# A nanobody against FabZ, mutation by mutation

The target is FabZ of Rhizobium rhizogenes, a dehydratase of bacterial fatty acid synthesis.

Target sequence: MTEDAKTSLSSADIIEIMKLLPHRYPFLMVDRIIEIDSDNSAIGIKNVTANEPQFTGHFPGSPIMPGVLLIEGMAQTAGAICARKDGIGGNLVYFMTIDNARFRKPVVPGDRVEFHVVKQKQRGTIWKFHCDAKVDGSVVAEADIGAMIVRKDPDQA

Starting nanobody: QVQLVESGGGLVQAGDSLRLACAASGIDFKRSSMGWFRQAPGKEREYIARILAISDITYYADSVKGRYTISRDNAKNTAYLQMNSLKPEDTANYYCAAAEGSVPSRKESRYDYWGQGTQVTVSS

In silico complex, binder last:
Amino acid sequence: MTEDAKTSLSSADIIEIMKLLPHRYPFLMVDRIIEIDSDNSAIGIKNVTANEPQFTGHFPGSPIMPGVLLIEGMAQTAGAICARKDGIGGNLVYFMTIDNARFRKPVVPGDRVEFHVVKQKQRGTIWKFHCDAKVDGSVVAEADIGAMIVRKDPDQA
Amino acid sequence: QVQLVESGGGLVQAGDSLRLACAASGIDFKRSSMGWFRQAPGKEREYIARILAISDITYYADSVKGRYTISRDNAKNTAYLQMNSLKPEDTANYYCAAAEGSVPSRKESRYDYWGQGTQVTVSS
């Protein structure tokens, strides 16, 4: 892929993310997206906090961010930049595949997670991304994610 | 301790080719992304190319696409930059950089480790 040597990259705040994605509390896993390079790559940000509902059950007395929610955050990040490129918000994201997933270090309340997503290929509405989750510069999880992005009809409930 | 050592720089004439190498130690090389940057006198450091960990997907700056090729040899813990059809404008100090995992953006702040650089000078 071709890139400019000195291209300024864009970002999306939570208001824009909520226009791009249909996910809401308690399943919206991305607070901000930075370093957006069209639909090719980006970094999603999740600030993990102690008052999130998953920690009441995962695990009582020992709050640990579920690894599957890290995968979800990666997918939401990828889905948001794809929706932003198409100019069509509110799209649903359906997983097709999760391959080569590894969970290397636990994530806990207080961690600022970066979801690094890089598009590998796309055919129509089916997209494949290579993704890492990082905390303090260290990879804590990784996966290859295949997803289908489907336009949500804005008039249906 | 992480070390990146560039080699292969020198003085060449316009139209020549040159191959830079970056020997890495103290990192999990296979799981690291590698990048090349350059800095000409009086200019900001400029992104050239990167090769991602594991997947080996490569990206190139527009200014060097078609002339430069980044590659890696995981057995030797070494990244390479093959530079063809060199021009005087390519004269710069060339830096190797590394980061754990993928590096989705071309921003130099995403690379944790840097070599000291190797000078490439292209004369007319």

Every structure and binding outcome here is computed, not measured. Numbering is sequential along each chain, not by an antibody scheme.

The nanobody lays CDR3 across the target's strands. Binder S102 hydrogen-bonds to target H130 and D132, P104 rests on target I43, H116 and V118, and S105 and R110 engage target E35. In CDR1, R31 forms a salt bridge with target E142, while CDR2 and the framework hold the target's N-terminal loop around E3.

Each variant is compared with the template, the best design so far.

## E100->Q

E100->Q is expected to weaken the complex. In CDR3, E100 packs on target V139 and hydrogen-bonds to K134 through the backbone. Glutamine keeps the size but drops the charge, and no reliable pose emerges, so the charge may matter near this lysine.

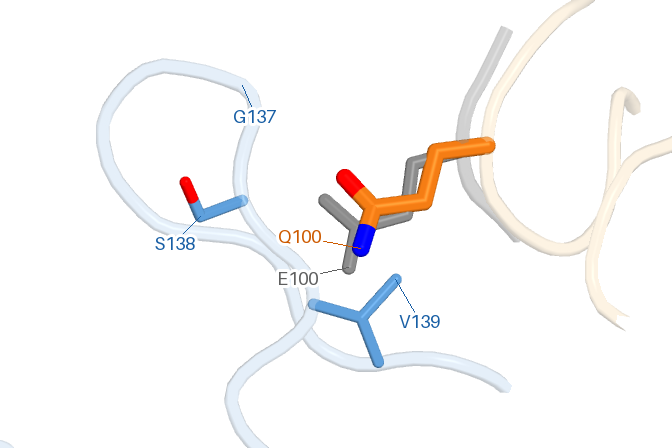
E100->Q beside target G137, S138 and V139, with the old side chain gray, the new one orange and target residues blue. In every panel, a dashed line is a polar contact in that particular model; the text counts only contacts that most of the models share.

## S102->D

The predicted effect of S102->D on affinity is beneficial. Aspartate gives up serine's side-chain hydrogen bonds to target H130 and D132, but packs on H130 and keeps a backbone bond to D132. Binder I54 also reaches H130, while R106 loses its salt bridge to target D37. An acid beside D132 is a surprising gain, possibly owed to better packing around the histidine. This variant becomes the template.

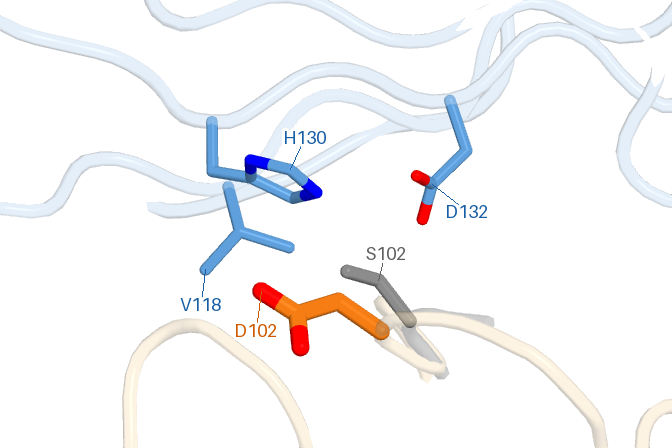
S102->D with target V118, H130 and D132.

## I54->Y

What I54->Y produces is far weaker predicted binding. The CDR2 isoleucine packs on target H130, and with tyrosine the complex cannot be placed confidently. The ring may be too bulky here.

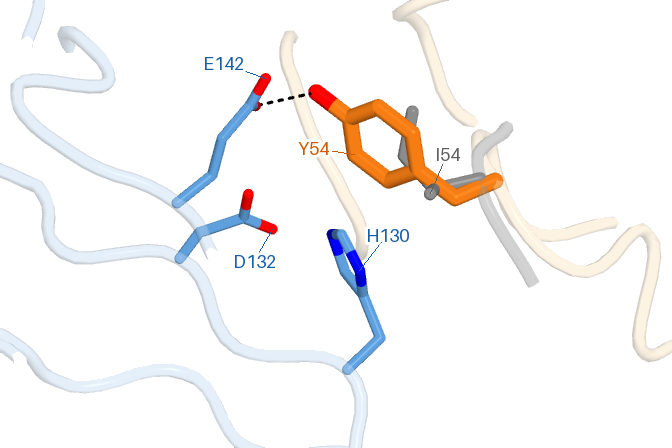
I54->Y with target H130, D132 and E142.

## R31->H + S105->T

R31->H + S105->T brings a steep decline in predicted affinity, with no dependable pose. Histidine is poorly suited to replace arginine's salt bridge to target E142, and threonine adds a branch where serine bonds to target E35. Either could be responsible.

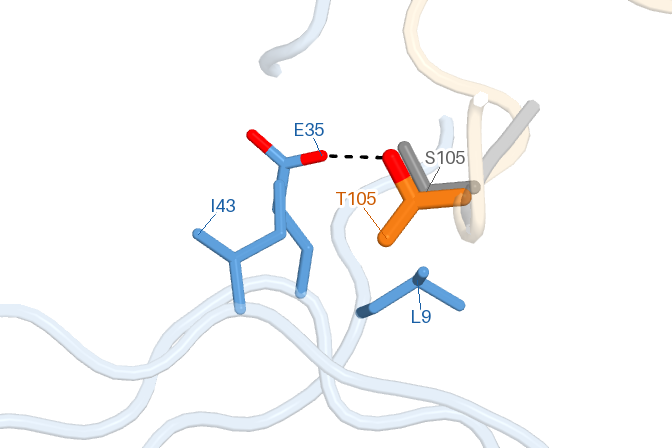
S105->T with target L9, E35 and I43.

## S55->H

The outcome of S55->H is a large loss in modelled engagement. In CDR2, S55 only grazes target V118, Q120 and H130, yet histidine leaves the placement uncertain. A lightly touching residue may still have little room to grow.

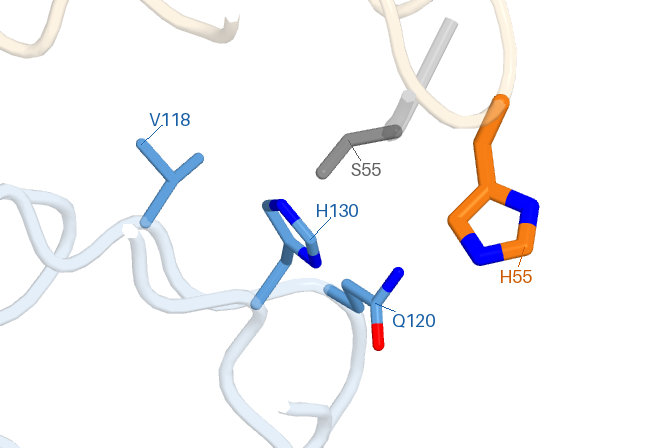
S55->H laid onto the earlier pose, with target V118, Q120 and H130.

## D102->T

D102->T is expected to loosen the complex. Threonine restores side-chain hydrogen bonds to target H130 and D132 and packs on V118. However, binder I54 leaves H130, and E100 loses a bond to the backbone of target V139. Extra local hydrogen bonds apparently do not offset the changes nearby.

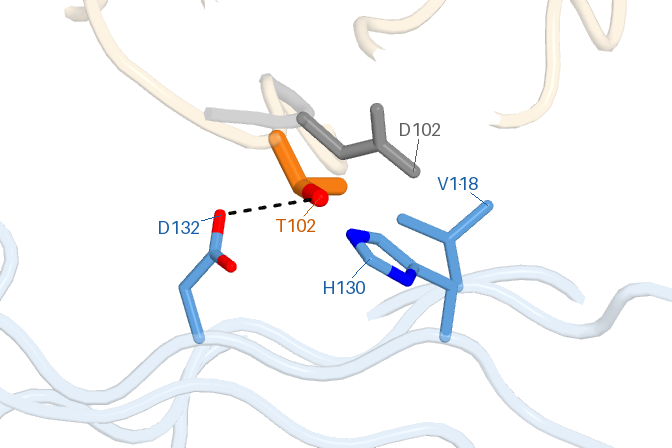
D102->T with target V118, H130 and D132.

## I57->T + R110->L

The computed effect of I57->T + R110->L on affinity is strongly detrimental. I57 in CDR2 brushes target V118, K119 and Q120, while R110 packs on target I43 and forms salt bridges with E35 and E114. The variant has no convincing pose, and this comparison alone cannot separate the mutations.

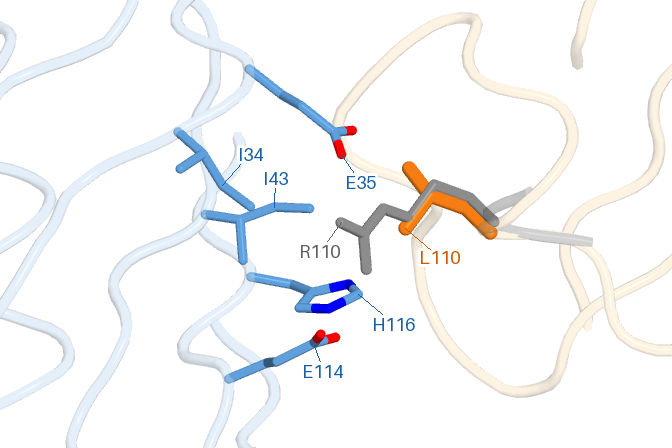
R110->L laid onto the earlier pose, with target I34, E35, I43, E114 and H116.

## I54->F

I54->F yields much weaker predicted binding and no settled placement. Phenylalanine is tyrosine without the hydroxyl, which suggests that the ring itself fits poorly against target H130.

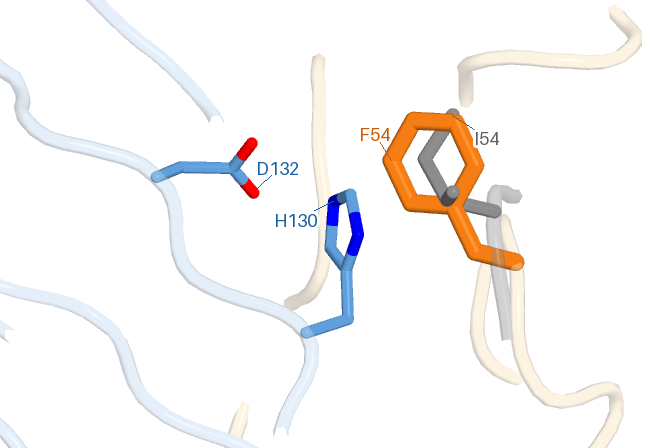
I54->F with target H130 and D132.

## S105->K

With S105->K, predicted affinity falls far below the template's. Lysine might seem a natural partner for target E35, but no reliable pose forms. Serine's short hydrogen bond to that glutamate probably occupies a space too tight for a long chain.

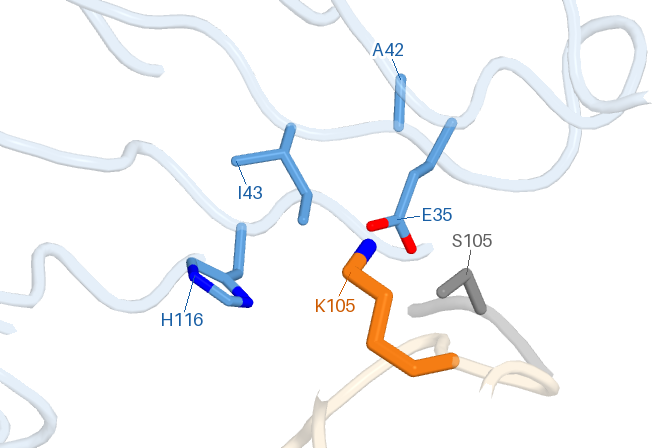
S105->K with target E35, A42, I43 and H116.

## R31->D

The outcome of R31->D is a heavy loss in computed engagement, leaving the pose unresolved. Aspartate would relieve the like-charge approach to target R104, but it replaces the salt bridge to target E142 with likely repulsion. The bridge appears to matter more.

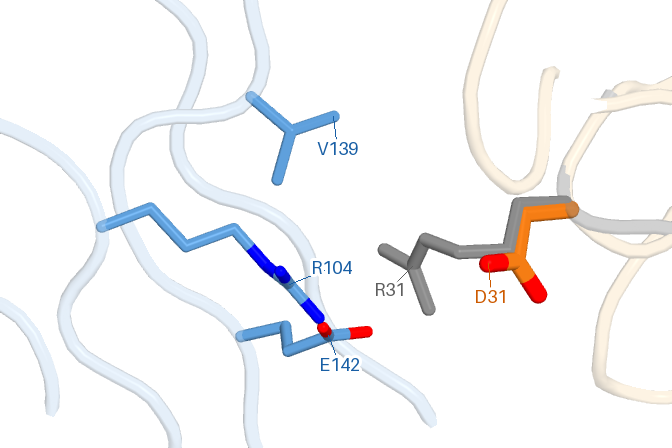
R31->D laid onto the earlier pose, with target R104, V139 and E142.

## I54->L + S105->R

I54->L + S105->R is expected to weaken the complex greatly. Leucine reshapes the contact with target H130, and arginine puts a long cation beside target E35. No credible pose results. The lysine variant casts suspicion on position 105, but leucine is not tested alone.

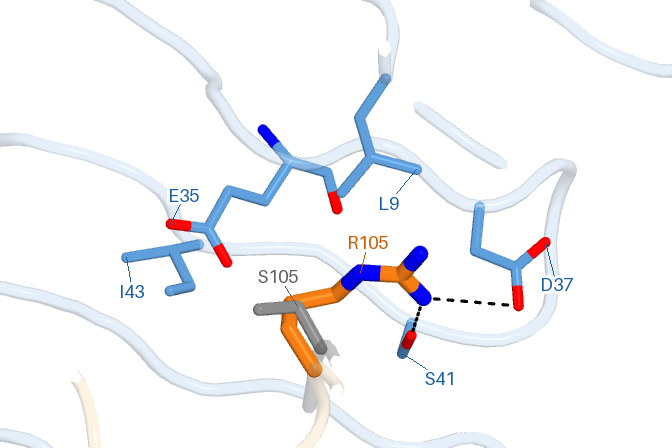
S105->R with target L9, E35, D37, S41 and I43.

## I57->K + R110->L

The predicted effect of I57->K + R110->L on affinity is favorable. L110 gives up the salt bridges to target E35 and E114 but keeps a hydrophobic contact with I43. Binder K107 now pairs with E35, and D102 gains a backbone bond to target H116.

This variant differs from I57->T + R110->L only at position 57, so lysine suits this background far better than threonine. Its light contacts with the target do not explain why, and neither mutation is tested singly. Both enter the template.

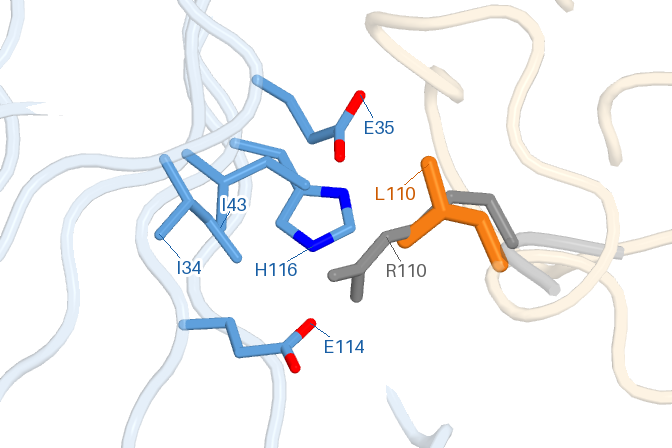
R110->L with target I34, E35, I43, E114 and H116.

## I54->Y on the updated template

Here I54->Y produces far weaker modelled binding, again without a trustworthy pose. I54 still packs on target H130 in the template, and the changes at 57 and 110 seem to make no room for a ring.

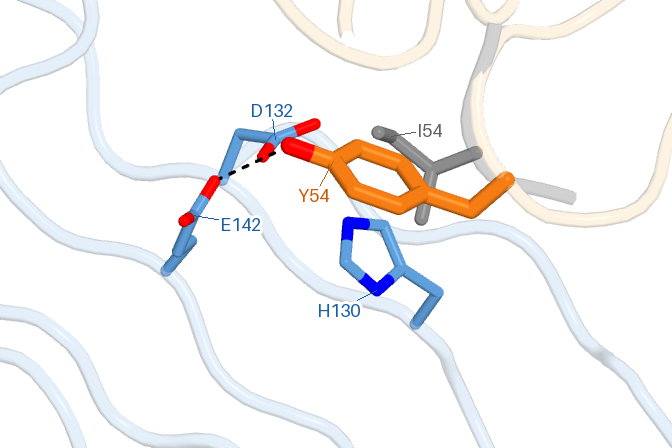
I54->Y with target H130, D132 and E142.

## P104->Y

P104->Y causes a sharp drop in predicted affinity. The binder's proline packs on target I43 and H116 and makes a backbone hydrogen bond with S41. Tyrosine adds bulk and frees the backbone, and either might explain why no clear pose survives.

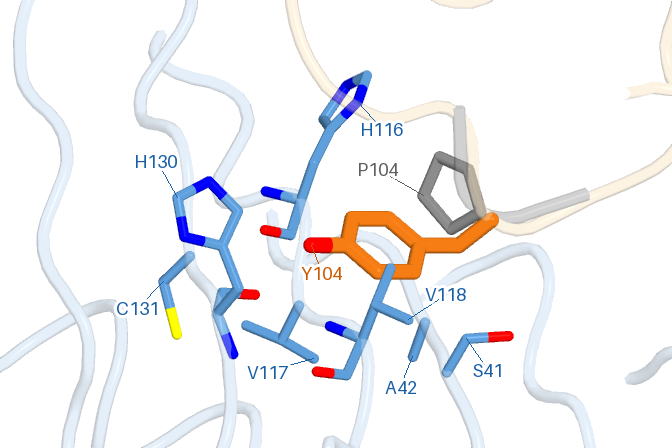
P104->Y laid onto the earlier pose, with target S41, A42, H116, V117, V118, H130 and C131.

## P104->S

The outcome of P104->S is a large loss in predicted engagement. Even this small residue gives no firm placement, so bulk cannot be the whole story. Proline probably supplies both loop rigidity and a compact nonpolar surface against target I43 and H116.

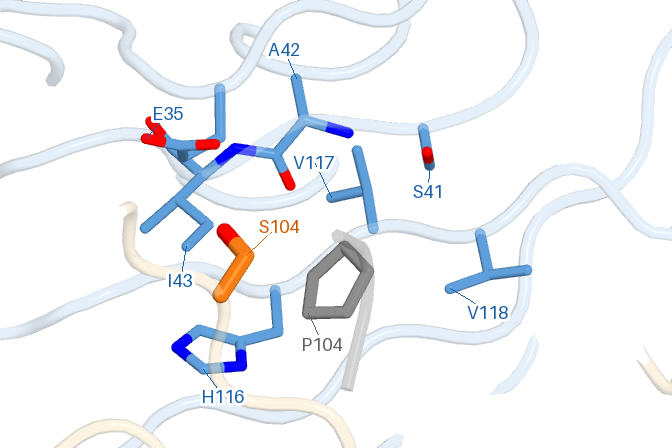
P104->S laid onto the earlier pose, with target E35, S41, A42, I43, H116, V117 and V118.

## I54->R + S55->E

I54->R + S55->E is expected to weaken the complex severely, and its pose is uncertain. In the template, I54 packs on target H130 and S55 now hydrogen-bonds to target Q120. Longer, charged side chains could disturb both contacts, though their effects cannot be separated.

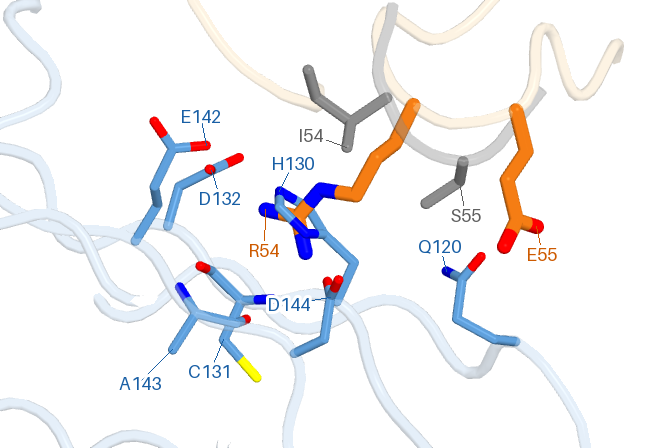
I54->R + S55->E laid onto the earlier pose, with target Q120, H130, C131, D132, E142, A143 and D144.

## D102->S

The modelled effect of D102->S on affinity is strongly detrimental. Reverting removes the like charge near target D132, but also the aspartate that packs on H130, and no dependable pose remains. Serine supported a pose in the starting design, so dependence on aspartate may have grown with the changes at 57 and 110.

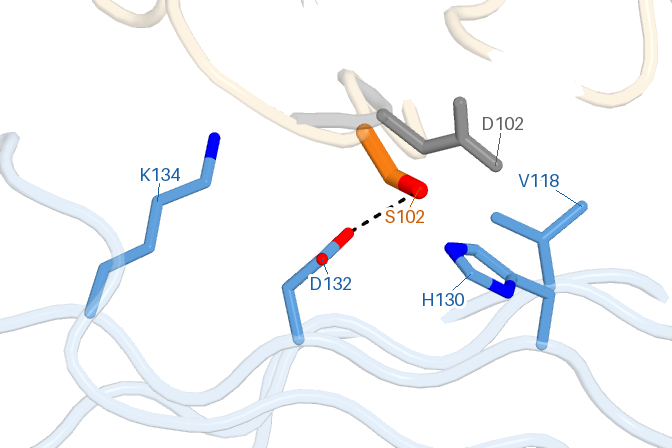
D102->S with target V118, H130, D132 and K134.

## D112->S

What D112->S produces is tighter predicted binding. This CDR3 aspartate only skims target K134 and G137, and serine skims just G137. The gain is probably indirect: E100 now packs on target S138 and P104 on target V118, while D102 trades its backbone bond to target H116 for one to K134. The mutation is kept.

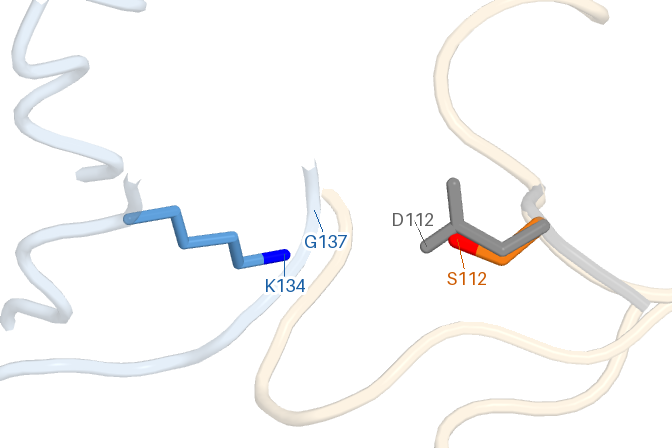
D112->S with target K134 and G137.

## The resulting design

The best design carries I57->K + S102->D + R110->L + D112->S. It is predicted to bind far better than the start, with moderate confidence in the interface.

Final sequence: QVQLVESGGGLVQAGDSLRLACAASGIDFKRSSMGWFRQAPGKEREYIARILAISDKTYYADSVKGRYTISRDNAKNTAYLQMNSLKPEDTANYYCAAAEGDVPSRKESLYSYWGQGTQVTVSS

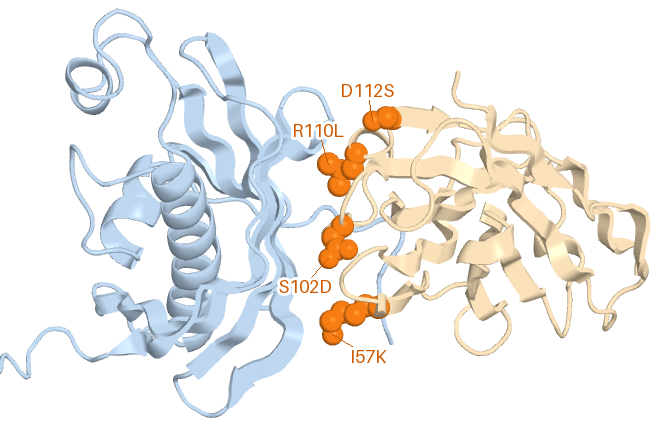
The whole final complex, with the target pale blue, the binder pale orange and side chains that differ from the start as orange spheres.

## What this target wants from a binder

The predictions favor a CDR3 lying close against the strands: glutamate at 100 by target V139, aspartate at 102 on target H130, proline at 104 on target I43, H116 and V118, and serine at 105 bonding to target E35. Lysine at 57 with leucine at 110 is favored as a pair, as is serine over aspartate at 112.

Outside CDR3, they favor arginine at 31 for target E142, isoleucine at 54 against target H130 and a small serine at 55 near target Q120. Binder Y47, R50 and Y59 hold target E3 in both the starting and final designs, but are never varied.

They disfavor aromatic rings at 54, histidine at 55, a long cation at 105, an acid at 31, and replacing the proline at 104 or the acids at 100 and 102. Close fit appears to be a better guide here than adding an opposite charge or another hydrogen bond.